Interviewer: What is the target?

Designer: It is a bacterial protein, the probable chemoreceptor glutamine deamidase CheD. The site combines a helical stretch rich in glutamate with neighboring strands and loops.

Interviewer: The binder is a nanobody, and both chains are numbered sequentially, without an antibody scheme.

The target reads: MAKQSINGESATAPCSGDRSKFYLHPGQLFVSPESCAVTTILGSCVSVCLWDPLTEIGGINHFLLPMDVGDDQASLRFGNHAVRELIEEILGLGAEQMRLRAKLFGGACVLEAFRSRENHLGTKNVQIAREVLQAADIPIVGHDVGGDRGRKLIFHTDNGSAWIKQL

The starting nanobody reads: QVQLVESGGGLVQAGGSLRLSCAASGFTSSIKGVAWYRQAPGKEREWVAAIQSRNGGTKYADSVKGRFTISRDNAKNTVYLQMNSLKPEDTAVYYCYVKEGGEYWGQGTQVTVSA

This is the structural model for those sequences.
Amino acid sequence: MAKQSINGESATAPCSGDRSKFYLHPGQLFVSPESCAVTTILGSCVSVCLWDPLTEIGGINHFLLPMDVGDDQASLRFGNHAVRELIEEILGLGAEQMRLRAKLFGGACVLEAFRSRENHLGTKNVQIAREVLQAADIPIVGHDVGGDRGRKLIFHTDNGSAWIKQL
Amino acid sequence: QVQLVESGGGLVQAGGSLRLSCAASGFTSSIKGVAWYRQAPGKEREWVAAIQSRNGGTKYADSVKGRFTISRDNAKNTVYLQMNSLKPEDTAVYYCYVKEGGEYWGQGTQVTVSA
């Protein structure tokens, strides 16, 4: 299957230029004032990508579950906390909320046994990300969510460029 | 009580240098990032520079790049803005800013650069 790029066409791997490279593991959050190319692998997990086009400050998370059902653990594995924390860290470096743009990726159902379920884990993860972004009045300007195949994502934190390869 | 206190402003001739300090106190957790802003009379507040705790990364507005340096002393919980080769256009009140649950601004410190 050919690679696909969000917000552009590409038949080849994305050019990251002089950007620092970072691999984002599940449950991690990455925010940088510097231009970075961040790579992550998504199944039912979701990445929210945020950036301010003017300051070029951006970040990305990779959360596994939609909501913390236990005591307040402030865990980045949960979407409700992970998305809010991503927003807070980007704003803390001087990004402006009114300029923030989001892209949303992942949320697949890669296990065949769960594909007939209306509200599988991937769907729940996508929904919590949409809810938190909407509550913060942050527009989602690109997405590639759902389906039954995993994804490799490369995100550039400064300008919001994103490339997806289905796995 | 959370506080941000700027200091180090003053009057300086063009071409001179100043070092601003932003001392933070009362935060219950480590500050993840600090930004400097400035506001000249009659103008909108503008972003100047930021430093991140996670990796020490820094970023500067184009108007100050190469002249200003932001740095941090974790032991003193203080962020500095070294301002070199100052120009009259750098005249403004300078504020430090932190967002950790809420928005926190310092009171500001005046920098005046005379021709």
């Amino acid at each position: 299957m050919a690679k696909q790029s969000i917000n552009g066409e590409s038949a080849t791997a994305p050019c990251s230029g002089d950007r620092s490279k970072f691999y984002l593991h599940p449950g991690q959050l990455f925010v940088s004032p510097e231009s970075c190319a961040v790579t992550t692998i998504l199944g039912s997990c979701v990445s929210v990508c945020l950036w301010d086009p003017l300051t070029e400050i951006g970040g990305i998370n990779h959360f596994l579950l939609p909501m913390d059902v236990g005591d307040d653990q402030a865990s980045l594995r949960f979407g409700n906390h992970a998305v809010r924390e991503l927003i807070e860290e980007i704003l803390g470096l001087g990004a402006e909320q009114m300029r923030l743009r989001a892209k949303l990726f992942g949320g697949a159902c890669v296990l065949e046994a769960f594909r007939s379920r209306e509200n599988h884990l991937g769907t729940k993860n996508v929904q919590i990300a949409r809810e938190v972004l909407q509550a913060a009045d942050i527009p989602i300007v690109g997405h590639d969510v759902g389906g039954d195949r995993g994804r490799k994502l490369i995100f550039h934190t400064d300008n919001g460029s994103a490339w997806i390869k289905q796995l | 009580q959370v506080q941000l206190v700027e200091s180090g402003g003053g009057l300086v001739q063009a071409g001179g240098s100043l070092r601003l300090s932003c001392a933070a106190s009362g935060f219950t957790s480590s500050i993840k990032g600090v930004a400097w802003y400035r506001q000249a009379p009659g103008k909108e507040r503008e972003w100047v520079a930021a430093i991140q705790s996670r990796n020490g990364g820094t970023k500067y507005a184009d108007s100050v790049k190469g002249r200003f340096t932001i740095s941090r002393d974790n032991a003193k919980n203080t962020v500095y803005l070294q301002m070199n080769s100052l120009k009259p256009e750098d005249t403004a009140v300078y504020y430090c800013y932190v967002k950790e649950g809420g928005e926190y601004w310092g009171q500001g410190t005046q920098v005046t650069v005379s021709a």

How do they meet?

Designer: All structures and effects here are computed, and none is measured. The binder's K32, R54 and K99 form salt bridges with the target's helical glutamates E85, E88 and E89. Binder A50 and Q52 rest against target L93, and Q52 hydrogen-bonds to the backbone of target V31.

Interviewer: What does the binder substitution G33P do in CDR1?

Designer: It is predicted to boost binding greatly. Glycine only grazes target G92 and L93, whereas proline packs against both and against E89. The ring probably fills space while stiffening the loop. Binder K32 also gains a salt bridge to target E88. This mutant becomes the parent.

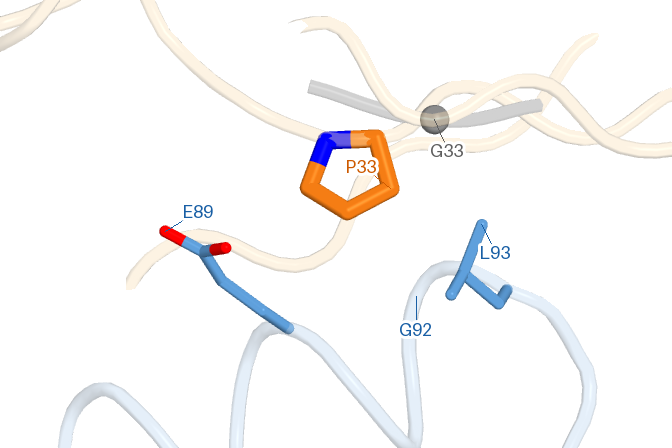
G33P beside target E89, G92 and L93, with the old side chain gray, the new one orange and target residues blue. Here and below, any dashes link polar atoms that lie close in one sampled model; the text goes by what most predictions agree on, which may be fewer bonds.

Interviewer: What about Q52S in CDR2?

Designer: Computed binding is about the same, so the parent stays. Serine loses glutamine's hydrogen bond to target V31 and most of its contact with target P33 and L93. A new hydrogen bond from binder S53 to target E89 may compensate.

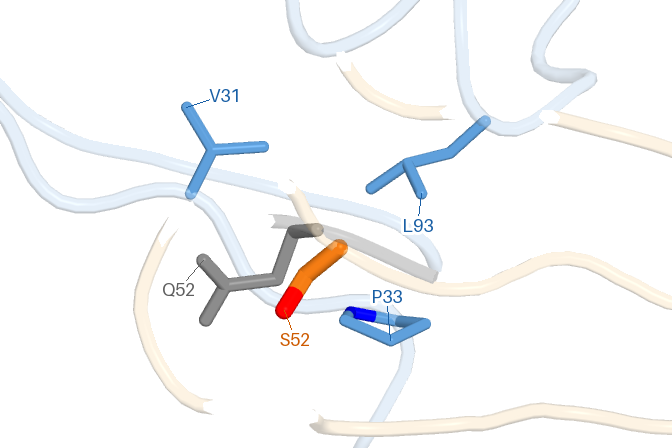
Q52S with target V31, P33 and L93.

Interviewer: And A50V/I51V, also in CDR2?

Designer: The calculation strongly disfavors the pair and yields no reliable complex. Binder A50 sits against target L93, which I51 only brushes. A branched valine at 50 might crowd that leucine, but the two effects cannot be separated.

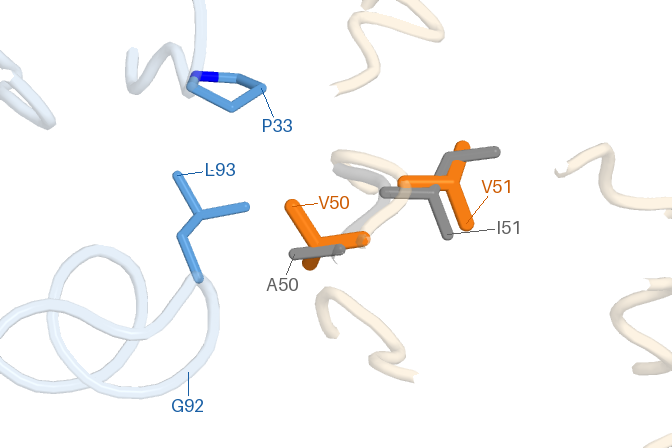
A50V/I51V with target P33, G92 and L93.

Interviewer: How does I51N fare?

Designer: It is expected to help, and it joins G33P in the parent. Asparagine has as little contact with target L93 as isoleucine does, so the contacts leave the gain unexplained.

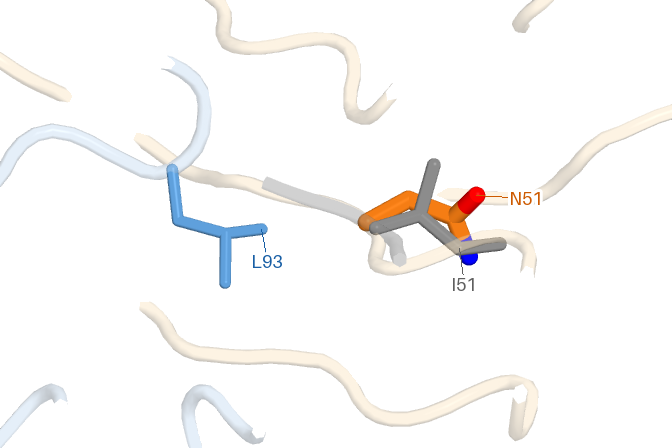
I51N with target L93.

Interviewer: What happens with R54H/G57F in CDR2?

Designer: Computed binding goes down sharply, and the binder's placement becomes uncertain. In the parent, R54 forms a salt bridge with target E89, which the shorter, mostly neutral histidine would struggle to keep. Phenylalanine adds a large ring where glycine skims target P33 and E34. Either could be responsible.

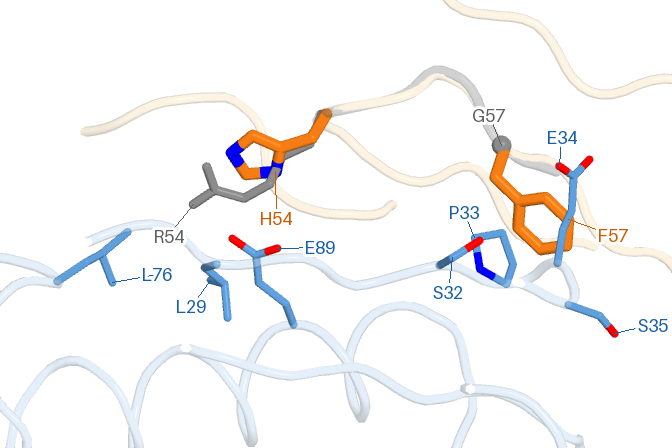
R54H/G57F laid onto the parent's pose, with target L29, S32, P33, E34, L76 and E89.

Interviewer: And V34F in CDR1?

Designer: That is a predicted loss. Both side chains make only marginal contact with target G92, so the interface offers no explanation. The larger ring may disturb the nanobody's own packing.

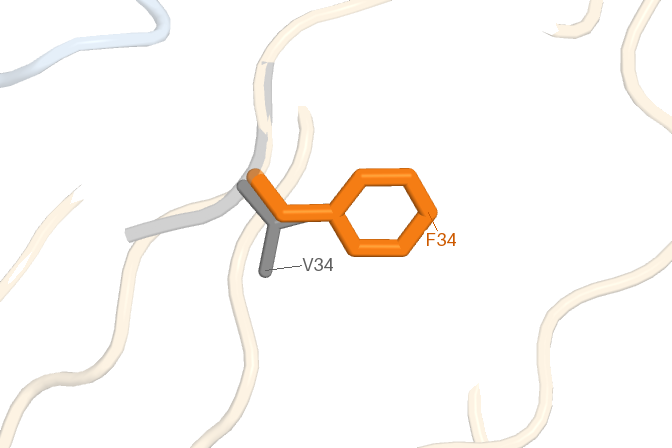
V34F, with no target residue close enough to be drawn.

Interviewer: What does A35V do next door?

Designer: It is expected to hurt badly. Alanine lies just beside target G92 and L93, and valine does pack against L93. However, binder A50 loses that leucine, binder P33 loses its packing on target E89, and K32 loses its salt bridge to target E85. The extra bulk seems to displace the surrounding contacts.

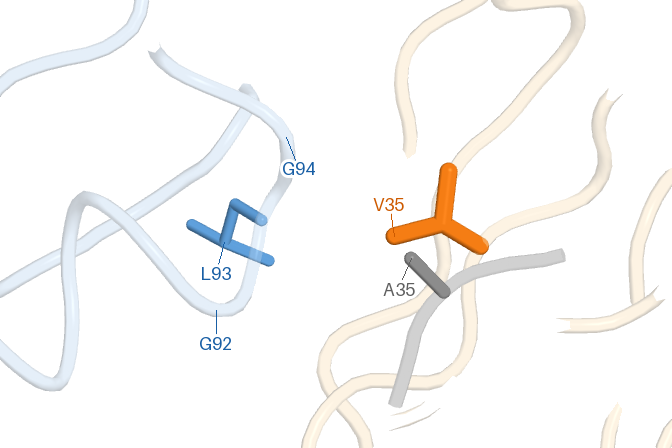
A35V with target G92, L93 and G94.

Interviewer: What about Y97S in CDR3?

Designer: It is predicted to diminish binding greatly, with no dependable binding position. Tyrosine lies against target G92, where the lack of a side chain lets a ring approach the helix closely. Serine is probably too small to cover that surface.

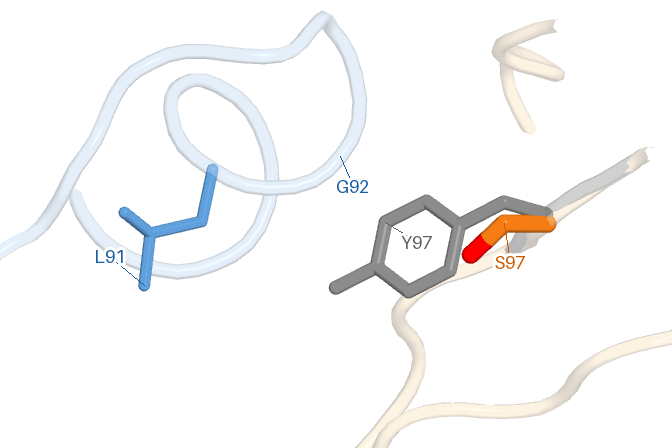
Y97S laid onto the parent's pose, with target L91 and G92.

Interviewer: How about A35L/T58I, spanning CDR1 and CDR2?

Designer: The predicted loss is large, and the model cannot place this mutant with confidence. Leucine adds bulk beside target G92 and L93, while isoleucine replaces a threonine at the fringe of target P33 and E34. The pair alone cannot show which matters.

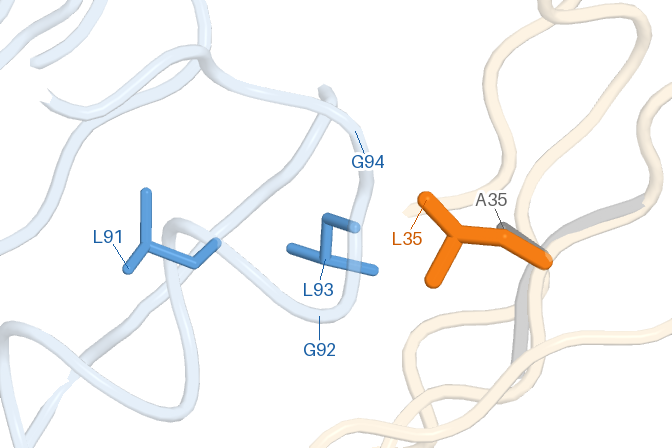
A35L laid onto the parent's pose, with target L91, G92, L93 and G94.

Interviewer: And A35L by itself?

Designer: It is strongly disfavored by the calculation, again without a reliable complex, so the loss does not require T58I. Together with valine, this suggests that the space beside target G92 and L93 admits little more than alanine's methyl group.

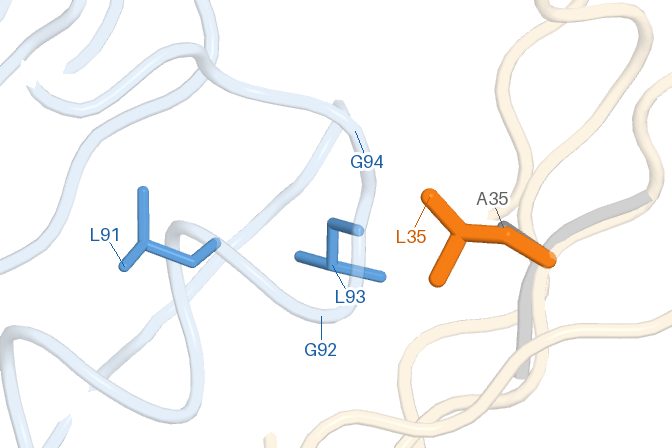
A35L laid onto the parent's pose, with target L91, G92, L93 and G94.

Interviewer: What does Q52F do?

Designer: Computed binding drops steeply, and no convincing arrangement emerges. In this parent, glutamine packs against target P33 and L93 and hydrogen-bonds to E89 and the V31 backbone. Phenylalanine can make neither bond. Since serine is tolerated without the V31 bond, the ring's bulk is the likelier problem.

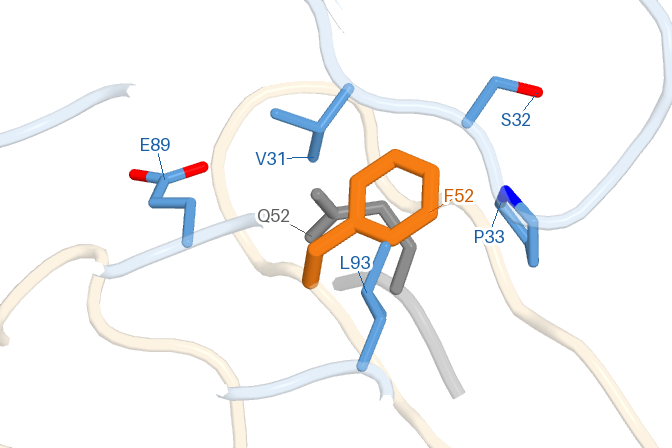
Q52F with target V31, S32, P33, E89 and L93.

Interviewer: And R54K/K99Y, in CDR2 and CDR3?

Designer: The pair is expected to hurt severely, leaving the docking uncertain. Lysine keeps the charge at 54 but may not reach target E89 as arginine does. Tyrosine removes a positive charge from a side chain that packs against target E88 and L91. Neither can be singled out.

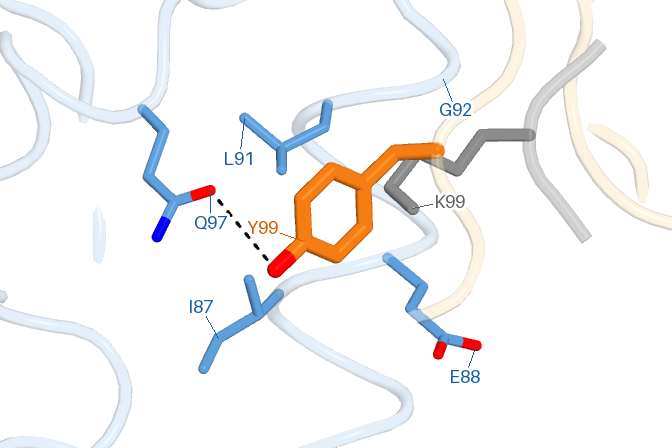
K99Y with target I87, E88, L91, G92 and Q97.

Interviewer: How does T58E fare?

Designer: It brings a large predicted loss and no trustworthy complex. Threonine hardly meets target P33 and E34, so there is little contact to lose. A new negative charge near E34 may be repelled.

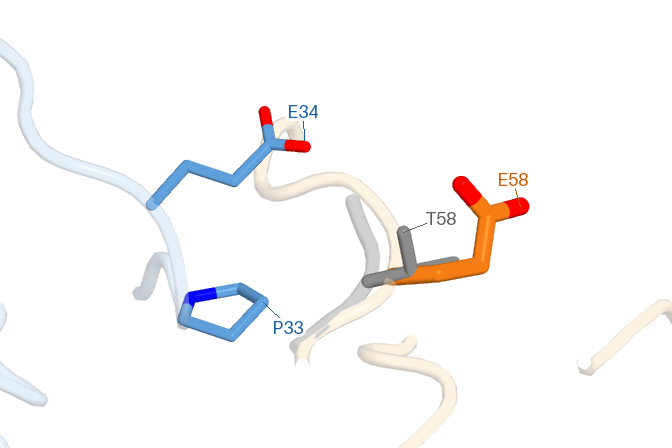
T58E laid onto the parent's pose, with target P33 and E34.

Interviewer: What about the binder's P33V?

Designer: Computed binding goes far down, with no secure placement. Proline packs against target E89, G92 and L93. Valine is similarly sized and nonpolar, so proline's advantage over both it and glycine probably lies in the ring's shape and its restraint on the backbone.

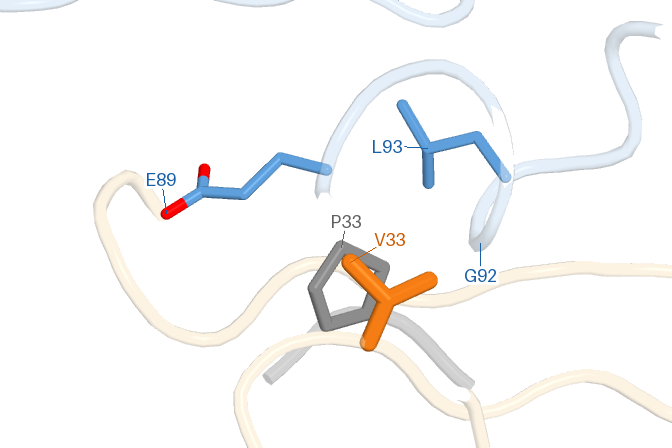
P33V with target E89, G92 and L93.

Interviewer: What happens with Q52S/G57I?

Designer: The calculation favors this mutant, and it becomes the parent. Where glycine offers almost nothing, isoleucine packs against target F22, F30, S32, P33 and E34. Serine keeps the hydrogen bond to the target's V31 backbone and packs against V31 and L93. Q52S alone is neutral in an earlier parent, which points to isoleucine covering a partly hydrophobic patch, though the two may cooperate.

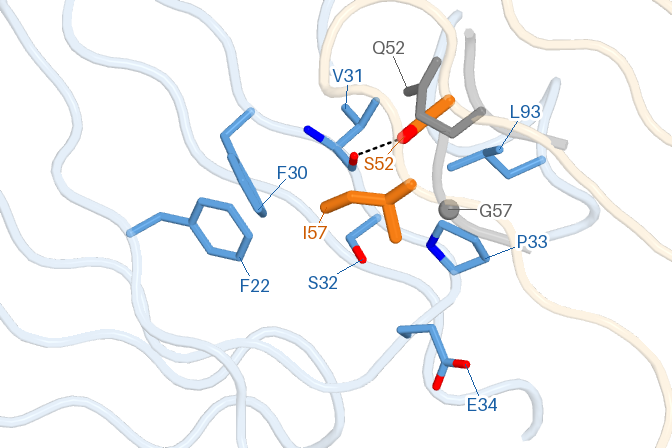
Q52S/G57I with target F22, F30, V31, S32, P33, E34 and L93.

Interviewer: And T58V?

Designer: No real change is predicted, and the parent keeps threonine. Valine has a similar shape and stays just as peripheral to target P33 and E34, although binder S52 loses its hydrogen bond to target V31. The hydroxyl at 58 appears dispensable, which fits charge or length being glutamate's problem.

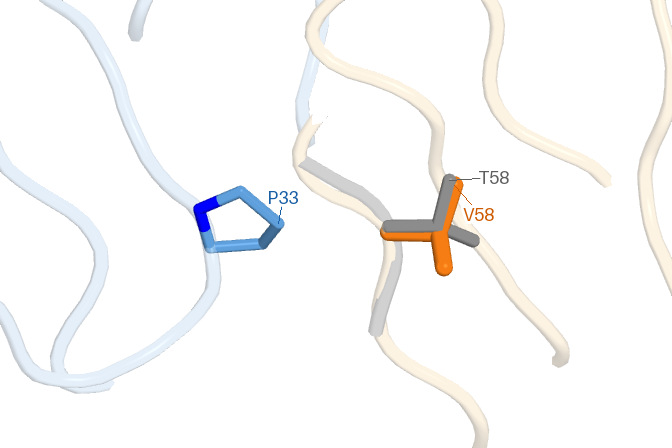
T58V with target P33.

Interviewer: What does S52D/N55D do in CDR2?

Designer: It is predicted to diminish binding sharply, with no credible complex. In the parent, S52 hydrogen-bonds to the backbone of target V31, and N55 to that of L29 and V31 while packing against F30. Aspartates cannot normally donate hydrogen bonds, and they add negative charge near target E89. Both effects are plausible, but each substitution's share is unknown.

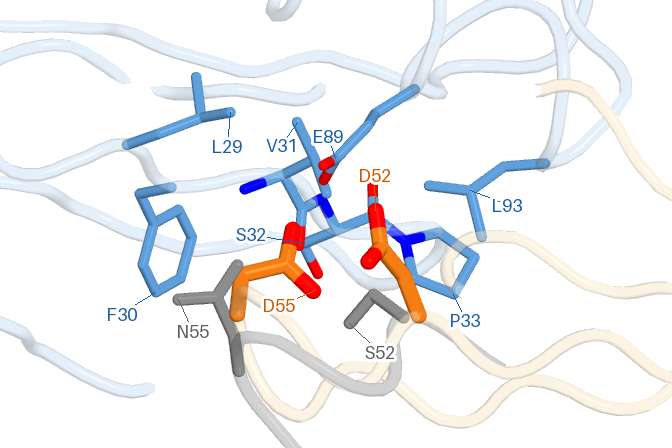
S52D/N55D laid onto the parent's pose, with target L29, F30, V31, S32, P33, E89 and L93.

Interviewer: And N51T?

Designer: Computed binding is essentially unchanged, so asparagine stays. Both residues only skirt target L93, and binder S52 loses its packing there at no evident cost. Position 51 seems to accept either small polar side chain.

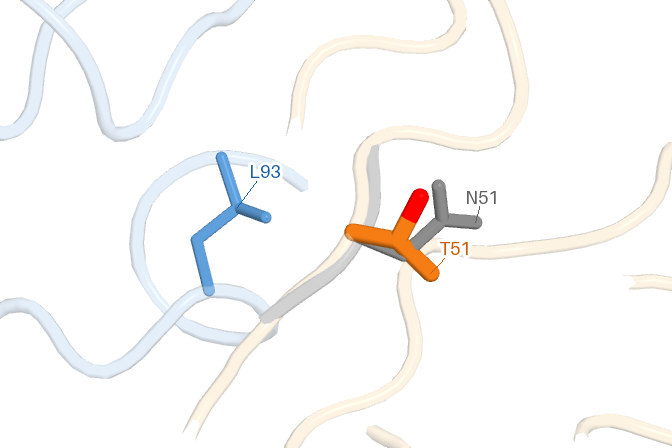
N51T with target L93.

Interviewer: Which design is best overall?

Designer: The one carrying G33P/I51N/Q52S/G57I. It has a confidently modelled interface and a large predicted gain over the start.

Its sequence is: QVQLVESGGGLVQAGGSLRLSCAASGFTSSIKPVAWYRQAPGKEREWVAANSSRNGITKYADSVKGRFTISRDNAKNTVYLQMNSLKPEDTAVYYCYVKEGGEYWGQGTQVTVSA

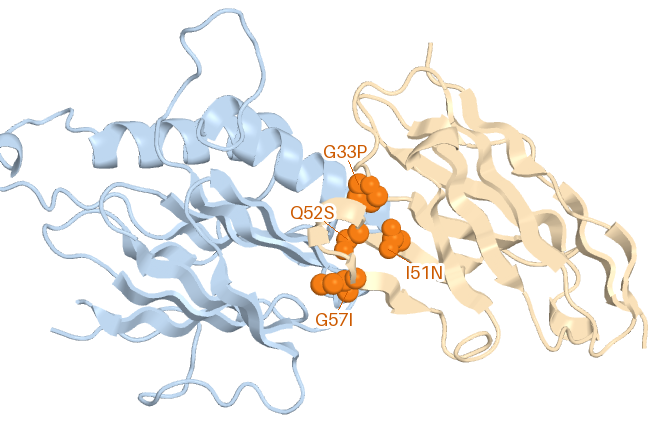
The whole final complex, with the target pale blue, the binder pale orange and side chains that differ from the start as orange spheres.

Interviewer: What does this target want from a binder?

Designer: The predictions favor a close fit around target G92 and L93, with proline at binder position 33, tyrosine at 97 and small alanines at 35 and, less certainly, 50. Framework W47 adds a hydrogen bond to the L93 backbone. They also favor positive side chains facing the helix: K32 pairs with target E85 and E88, R54 with E89, and K99 lies against E88 and L91.

Along the target's strand, the favored design has hydrogen-bonding S52 and N55 and a hydrophobic I57 against target F22 and F30. A small polar residue suits binder position 51, for reasons the contacts do not reveal. The predictions argue against extra bulk at binder 34 and 35, an aromatic ring at 52, and new acidic residues at 58 or at 52 and 55 together.